Side-chain replacements in a minibinder against a Pseudomonadota protein

The starting design was a 74-residue, three-helix minibinder, set mainly by its first helix against a nucleotide modification associated domain-containing protein from Pseudomonadota.

Target sequence: MPMNAMPRIYSYKLSRDFGFAPNPFHGVCTLATCKPQIREGAQVGDLVFGFGSKALNLEERMIFAMRVTEKLSFQQYWDDPRFSVKKVSFSSSKAAAFGDNIYHLDRGQWIQEDSHHSLEGGELNKANLDRDLGSENVLVSNDFVYWGAGAVPIPDHLRVLDGDDLYPNGRFFRSRHSEIFRSEVARWFANLPERGNLGRPTCW

Starting binder sequence: MRRRDRDDHFTREELREFRLMVQLDQFYDDVVEGAYANGRPGMSKEEIIREFLERYGTDDDLPLVIEILEELMR

This is the structural model for those sequences.
């Protein structure tokens, strides 16, 4: 019987933290826009870490960490009543203004809902549509920590672990790590004392 | 009251500014990714501003777009 593979670790830097990607609200953290390569490659059980950037003045700080607990298509996400609350409303709450549930099919055509990824008034932003559709997958986590504006330092031992660094070097994400590295990061994540949404988005 | 509006939901102006920030982040990422993938020089700051405003903004947005872009380029 094949064992579940040791979780892969995806790590990247956020240029902005609006609560859009990731969207940590309503008890579930989702990544439904941006980062199509992560959304395509990550599997249930994998870990995703987002770090601050120079643009955010949060270099080397942890904004969120999540274990992927479910992987849905955009259409499944749109149709599932659990995630109606992730649809956009500019008039109801700050969290709803940054809803990430914005893509669905209508008679074979992708609809981009009025959102921060559309043009004003819901007019199609083709560049954002094409980039987001680099993967039709939504990553869903009910096992996450979102620190947001209270982003915490990365533990020193995860900066030098089996010759590797949890903090990504450069602009693109990292996901190629040794088994020892992956095991120790997964242990550290499992032992975090808190879960859920612990802070507000940095850019609010 | 303005403070109550910030606590409950974003004002219309805040929503517009956030949309510009998100759009510029994505536009800038596309420029950087395109330059990297193609091994060619990226667009200058002035070219980025001009192209962005033509597609996504108005002349009144210029000061905010400059500010956002300078943060992204730090």
């Amino acid at each position: 019987m094949p064992m579940n593979a040791m979780p892969r670790i995806y790590s990247y830097k956020l240029s902005r933290d609006f609560g859009f990607a990731p969207n940590p609200f309503h008890g579930v953290c989702t990544l439904a826009t941006c980062k199509p390569q992560i959304r395509e490659g990550a599997q249930v059980g994998d870990l995703v870490f987002g770090f601050g950037s120079k643009a955010l003045n949060l270099e080397e700080r942890m904004i969120f960490a999540m274990r992927v607990t479910e992987k849905l298509s955009f259409q499944q996400y749109w149709d599932d009543p659990r995630f109606s609350v992730k649809k956009v409303s500019f008039s109801s709450s700050k969290a709803a203004a940054f809803g990430d549930n914005i893509y669905h099919l209508d008679r074979g055509q992708w609809i981009q809902e009025d959102s921060h990824h559309s043009l004003e008034g819901g007019e199609l932003n083709k560049a954002n549509l094409d980039r987001d559709l680099g993967s039709e997958n939504v990553l869903v986590s009910n096992d996450f920590v979102y620190w947001g504006a209270g982003a915490v330092p990365i533990p020193d031992h995860l900066r030098v672990l089996d010759g590797d660094d949890l903090y990504p070097n450069g602009r693109f994400f990292r996901s190629r790590h040794s088994e020892i590295f992956r095991s120790e990061v997964a242990r550290w994540f499992a032992n975090l004392p808190e879960r859920g949404n612990l802070g507000r988005p940095t850019c609010w | 009251m303005r403070r109550r509006d910030r606590d409950d939901h974003f004002t219309r102006e805040e929503l517009r500014e956030f949309r510009l920030m998100v759009q510029l982040d994505q536009f800038y990422d596309d420029v950087v990714e395109g330059a990297y993938a193609n091994g060619r020089p990226g667009m200058s700051k002035e070219e980025i501003i001009r192209e962005f405003l033509e597609r996504y903004g108005t002349d009144d947005d210029l000061p905010l777009v400059i500010e956002i872009l300078e943060e992204l380029m730090r």

Binder F10, L15, F18 and V22 covered a largely aromatic target surface comprising F18, F90, F98, H116 and W204. Binder R19 and Q23 hydrogen-bonded to the target's 114–128 region, while binder acids paired with target R16, R131 and R171. All structures and outcomes here came from computation, and none was measured in an assay. Each mutant was compared with the baseline, the leading design at that point.

(1) The variant with D to S at position 7, D to H at 8 and R to F at 19 was predicted to be far less able to bind. It could not be placed reliably on the target. The two loop aspartates had been peripheral, but R19, in helix 1, had formed a salt bridge with target D114 and hydrogen bonds with S115, S118 and L119. Phenylalanine can supply neither, which probably explained the loss.

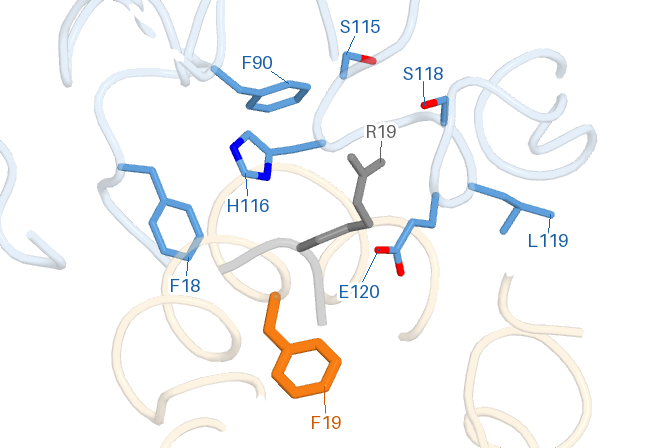
R to F at position 19, laid onto the earlier design's pose near target S115, S118 and L119, with the old side chain gray, the new one orange and target residues blue. Dashes in these pictures mark polar contacts in a single prediction; the text follows the consensus of the predictions, so the two can differ.

(2) Were the binder to take on Q to M at position 23, V to I at 32 and I to F at 68, the expected result would be essentially no change in binding. M23 gave up hydrogen bonds to target H116, N125 and N128. Meanwhile, I32 settled against target R171, and F68, in helix 3, gained a backbone hydrogen bond to target R16. Either the gains offset the loss or Q23 contributed little. The baseline was retained.

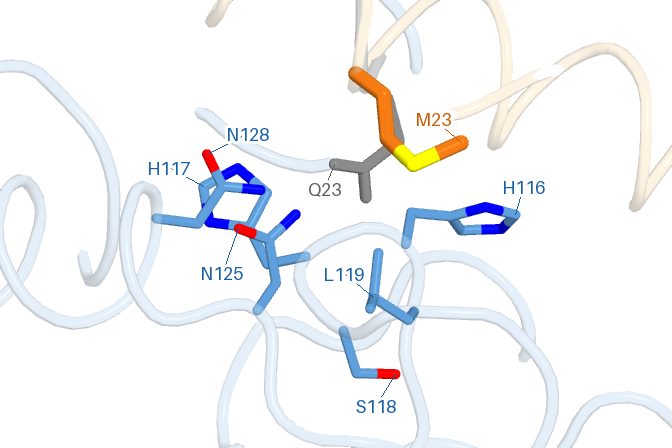
Q to M at position 23, with target H116, N125 and N128.

(3) Replacing R with E at position 19 and Q with N at 23 severely compromised predicted affinity, and no dependable complex emerged. Glutamate reversed the charge at a site bordered by target D114, E120 and backbone carbonyls, so repulsion was a likely cause. The shorter amide at 23 may also have contributed.

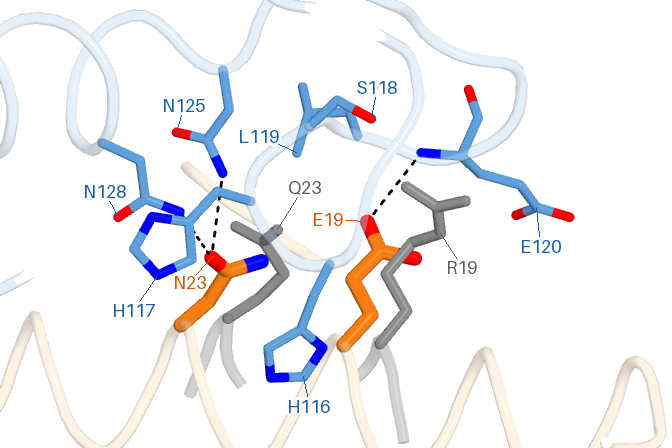
R to E at position 19 and Q to N at 23, with target S118, E120, N125 and N128.

(4) As far as predicted binding went, D to T at position 30 with E to D at 71 was neutral. T30, in helix 1, lost the salt bridge to target R131, and the shorter D71, in helix 3, lost that to target R16. Binder E33 and D25 also served these arginines, which may have made both pairings dispensable. The starting design remained the baseline.

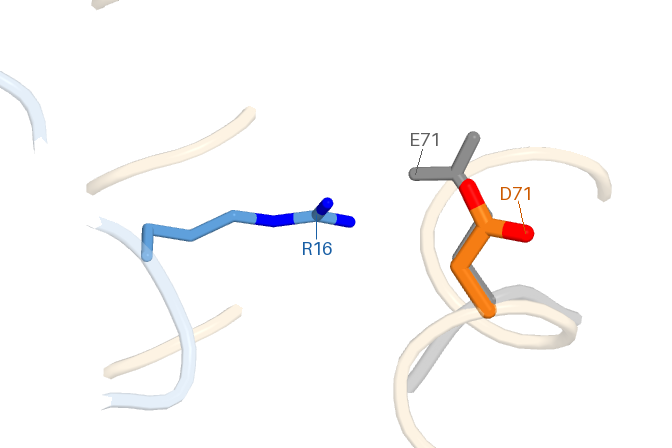
E to D at position 71, with target R16.

(5) The variant with V to I at position 22 and Q to E at 26, both in helix 1, was predicted to be better able to bind. I22 kept valine's contacts with target F18 and H116 while adding nonpolar bulk. Q26 had merely rested against target R131, whereas E26 formed a salt bridge with it and a hydrogen bond with target H117. Binder Q23 lost its bond to the H116 backbone. The new charge pair was a plausible source of the gain, although neither replacement was tested alone. Both entered the baseline.

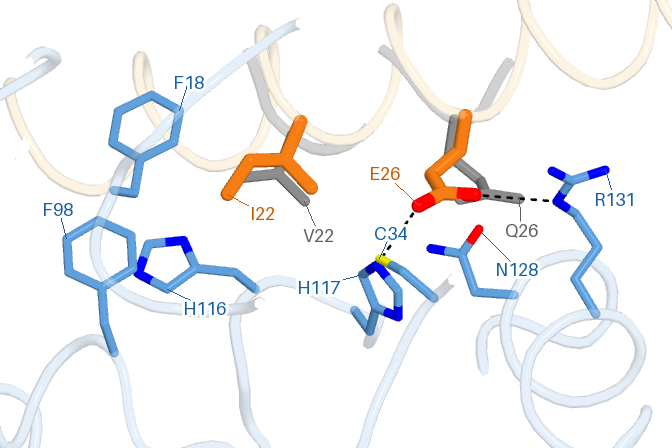
Q to E at position 26 and V to I at 22, with target F18, H116, H117 and R131.

(6) With R to D at position 6 and A to R at 37, the modelled result was no appreciable change in binding. Neither loop position had engaged the target consistently. D6 still did not, R37 only grazed target Q37, and binder H9 slipped off target S93. Neither replacement was kept.

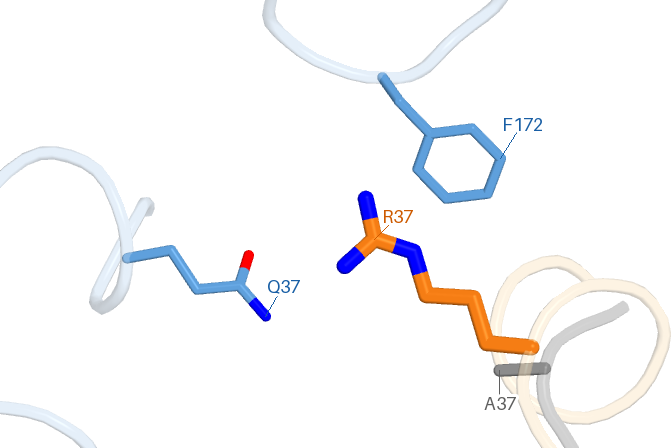
A to R at position 37, with target Q37 and F172.

(7) The combination of E to Y at position 26, D to W at 29 and E to W at 33 compromised predicted affinity. Y26 reached target C34, H117 and D132, and both tryptophans lay against target F172. However, the original helix 1 acids had formed salt bridges with target R131 and R171, and these disappeared, as did that between binder D25 and target R16. Broader aromatic contact apparently did not compensate for lost charge pairing.

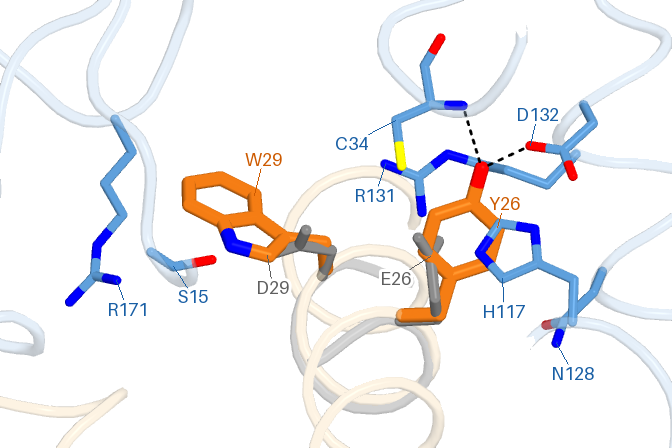
E to Y at position 26 and D to W at 29, with target C34, H117, R131 and R171.

(8) For predicted binding, R to V at position 19, E to R at 71 and L to M at 72 were together strongly detrimental. The mutant found no well-defined position on the target. Valine could not reproduce the polar network of R19, and R71 put a positive charge where glutamate had paired with target R16; L72 had been marginal. As in mutants 1 and 3, loss of R19 was the main suspect, though it was never isolated.

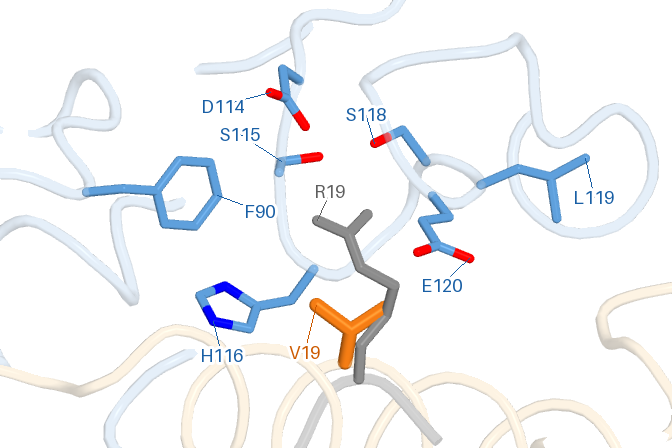
R to V at position 19, with target D114, S115, S118 and L119.

(9) The variant with Q to N at position 23 and Y to E at 36 was predicted to be less able to bind. N23 preserved the hydrogen bonds to target N125 and N128 and added one to the H116 backbone. In the loop after helix 1, E36 largely gave up tyrosine's contact with target F172, and binder E71 also left target A55. The lost aromatic contact may have mattered, but the contacts did not settle the cause.

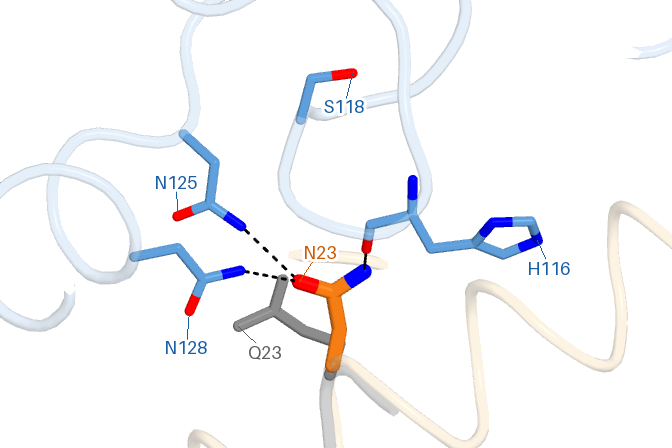
Q to N at position 23, with target H116, N125 and N128.

(10) Were the binder to take on H to P at position 9 and D to R at 60, a loss of binding would be expected. In the N-terminal loop, P9 kept histidine's contact with target S91 but not S93. Position 60, in helix 3, stayed clear of the target, while binder M21 and E71 withdrew from target R16 and A55, respectively. These small shifts did not clearly explain the decline.

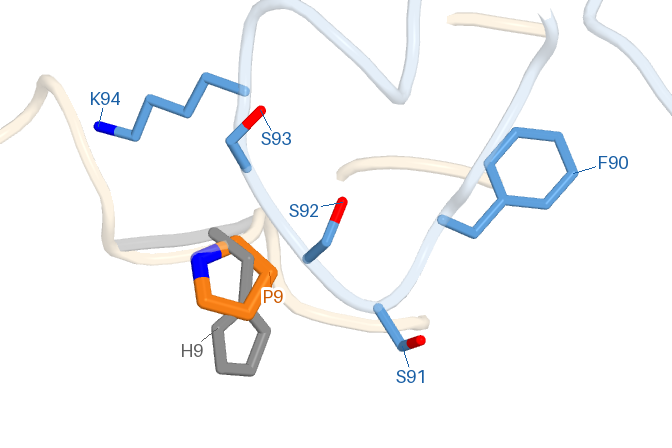
H to P at position 9, with target S91, S92 and S93.

(11) Replacing I with Y at position 22, D with A at 25 and E with Q at 71 lowered predicted affinity. Y22 hydrogen-bonded to target H117 but left target F18, and binder R19 lost some of its hydrogen bonds. A25 and Q71 removed both salt bridges to target R16, and A25 also forfeited a hydrogen bond to target S15. Given mutant 4, target R16 may have tolerated losing one acidic partner but not both.

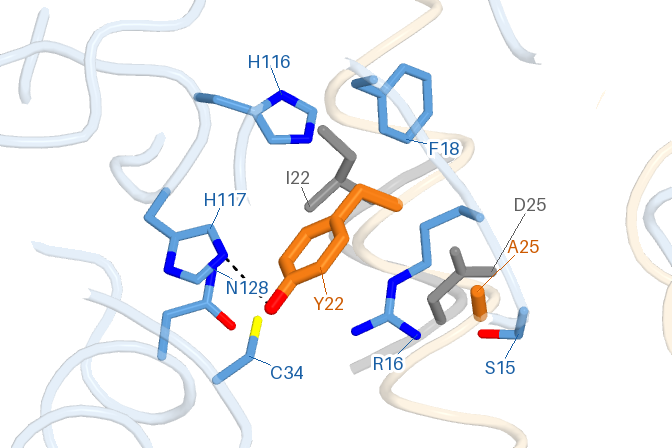
I to Y at position 22 and D to A at 25, with target S15, R16, F18 and H117.

(12) In terms of modelled binding, L to F at position 15, M to Y at 21 and E to W at 71 were jointly very detrimental. F15 extended leucine's contact with target F90 to A97, F98, S115 and H116. However, Y21 lost methionine's contact with target R16, and W71 could not keep the salt bridge to it. Binder I22 also left target H116, and binder E33 stopped pairing with target R131. The larger rings may have displaced helix 1, although the contacts only partly explained so large a drop.

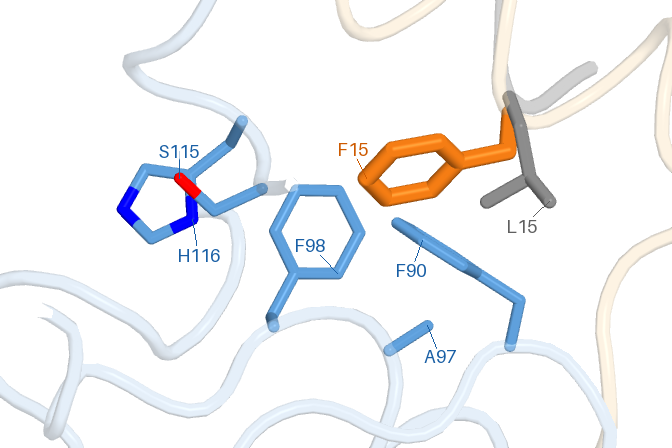
L to F at position 15, with target F90, A97, F98 and H116.

(13) The variant with R to D at position 6, H to P at 9 and M to D at 21 was predicted to be better able to bind. The previously unengaged position 6 now formed a salt bridge with target R200 and lay against K94 and W204. The backbones of binder D5, D6 and D8 hydrogen-bonded to target K94, and P9 met target S91 and S92. D21 kept methionine's contacts with target R16 and F18 and took over the R16 salt bridge from binder D25, while binder Y36 left target F172. D6 and P9 had brought no gain in mutants 6 and 10, so they may have worked jointly, or D21 may have been decisive. All three entered the baseline.

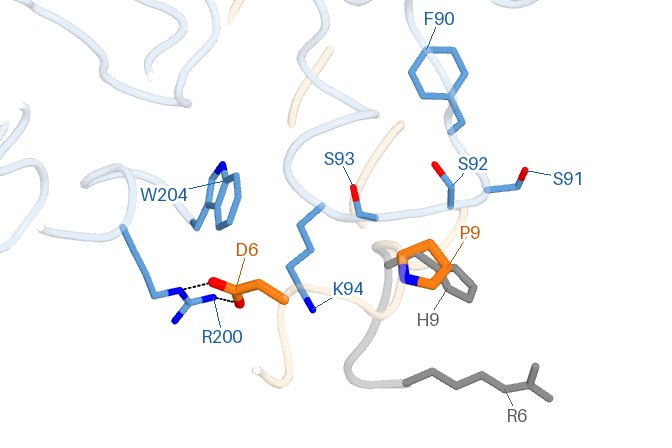
H to P at position 9 and R to D at 6, with target S91, S92, K94, R200 and W204.

(14) With D to L at position 8, E to N at 33 and I to Q at 68, binding was expected to stay about the same. L8 lost the backbone hydrogen bond to target K94, while Q68 gained one to target R16. N33 gave up the salt bridge to target R131 and most contact with F172. Binder E26, D29 and D30 also paired with R131 in the baseline, which probably cushioned the loss. The mutant was not adopted.

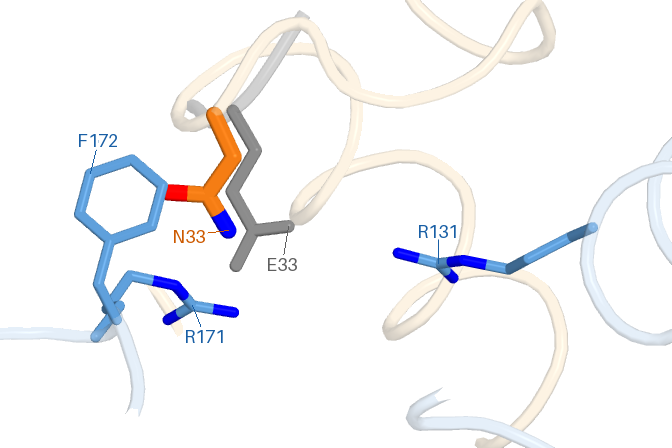
E to N at position 33, with target R131, R171 and F172.

(15) The pairing of L to R at position 15 with Y to E at 36 sharply compromised predicted affinity, leaving the binding mode unresolved. Y36 no longer had a stable target contact, whereas L15 had rested on target F90. A charged side chain on that nonpolar surface was the likelier cause, though E36 had also featured in the decline of mutant 9.

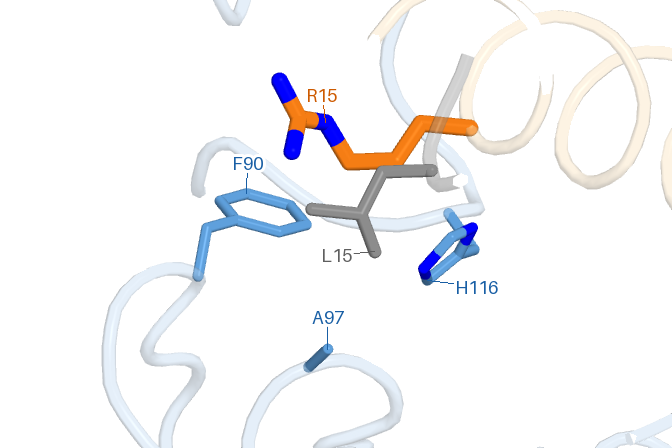
L to R at position 15, with target F90, A97 and H116.

(16) As far as predicted binding went, F to T at position 10, A to R at 37 and R to K at 74 were strongly detrimental, and no trustworthy complex was obtained. F10 had nestled among target K94, F98 and W204, a space threonine was probably too small and polar to fill. R37 had been tolerated in mutant 6, and K74 was a conservative change at the C-terminus beside target K54, which pointed to position 10.

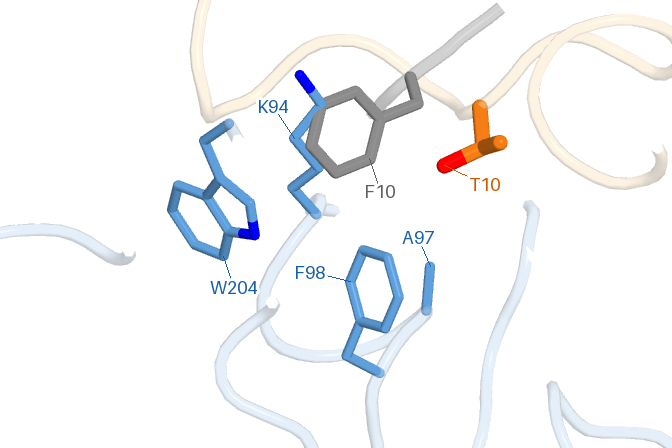
F to T at position 10, with target K94, A97, F98 and W204.

Mutant 13 was the best design overall, with a confidently modelled interface and predicted binding far better than at the start. It carried D6, P9, D21, I22 and E26.

Final binder sequence: MRRRDDDDPFTREELREFRLDIQLDEFYDDVVEGAYANGRPGMSKEEIIREFLERYGTDDDLPLVIEILEELMR

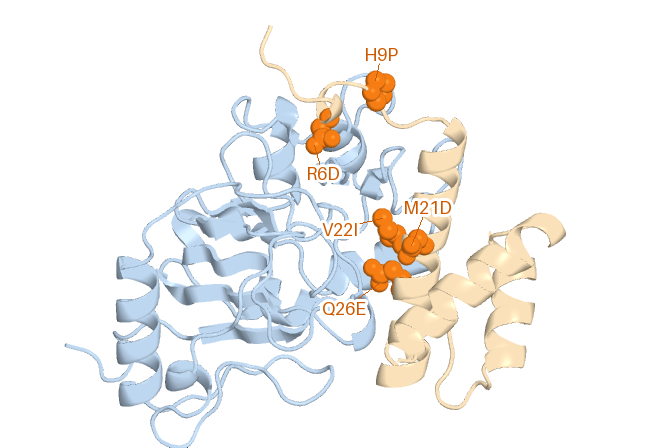
The whole final complex, with the target pale blue, the binder pale orange and side chains that differ from the start as orange spheres.

Although every replacement was made alongside others, the predictions favored a consistent pattern. The binder needed arginine at 19 for target D114 and the nearby backbone, and nonpolar side chains on the target's aromatic surface: phenylalanine at 10, alongside the untested F18, with medium-sized aliphatic residues at 15 and 22. Acids were favored facing the target's arginines, notably at 26 for R131, 29 for R171 and 21 for R16, with D6 reaching R200 when accompanied by P9 and D21. Binder positions 23, 30, 33 and 68 tolerated some change. The predictions argued against replacing R19, shrinking F10, placing a charge at 15, stripping a target arginine of its acidic partners, or crowding helix 1 with large aromatic residues.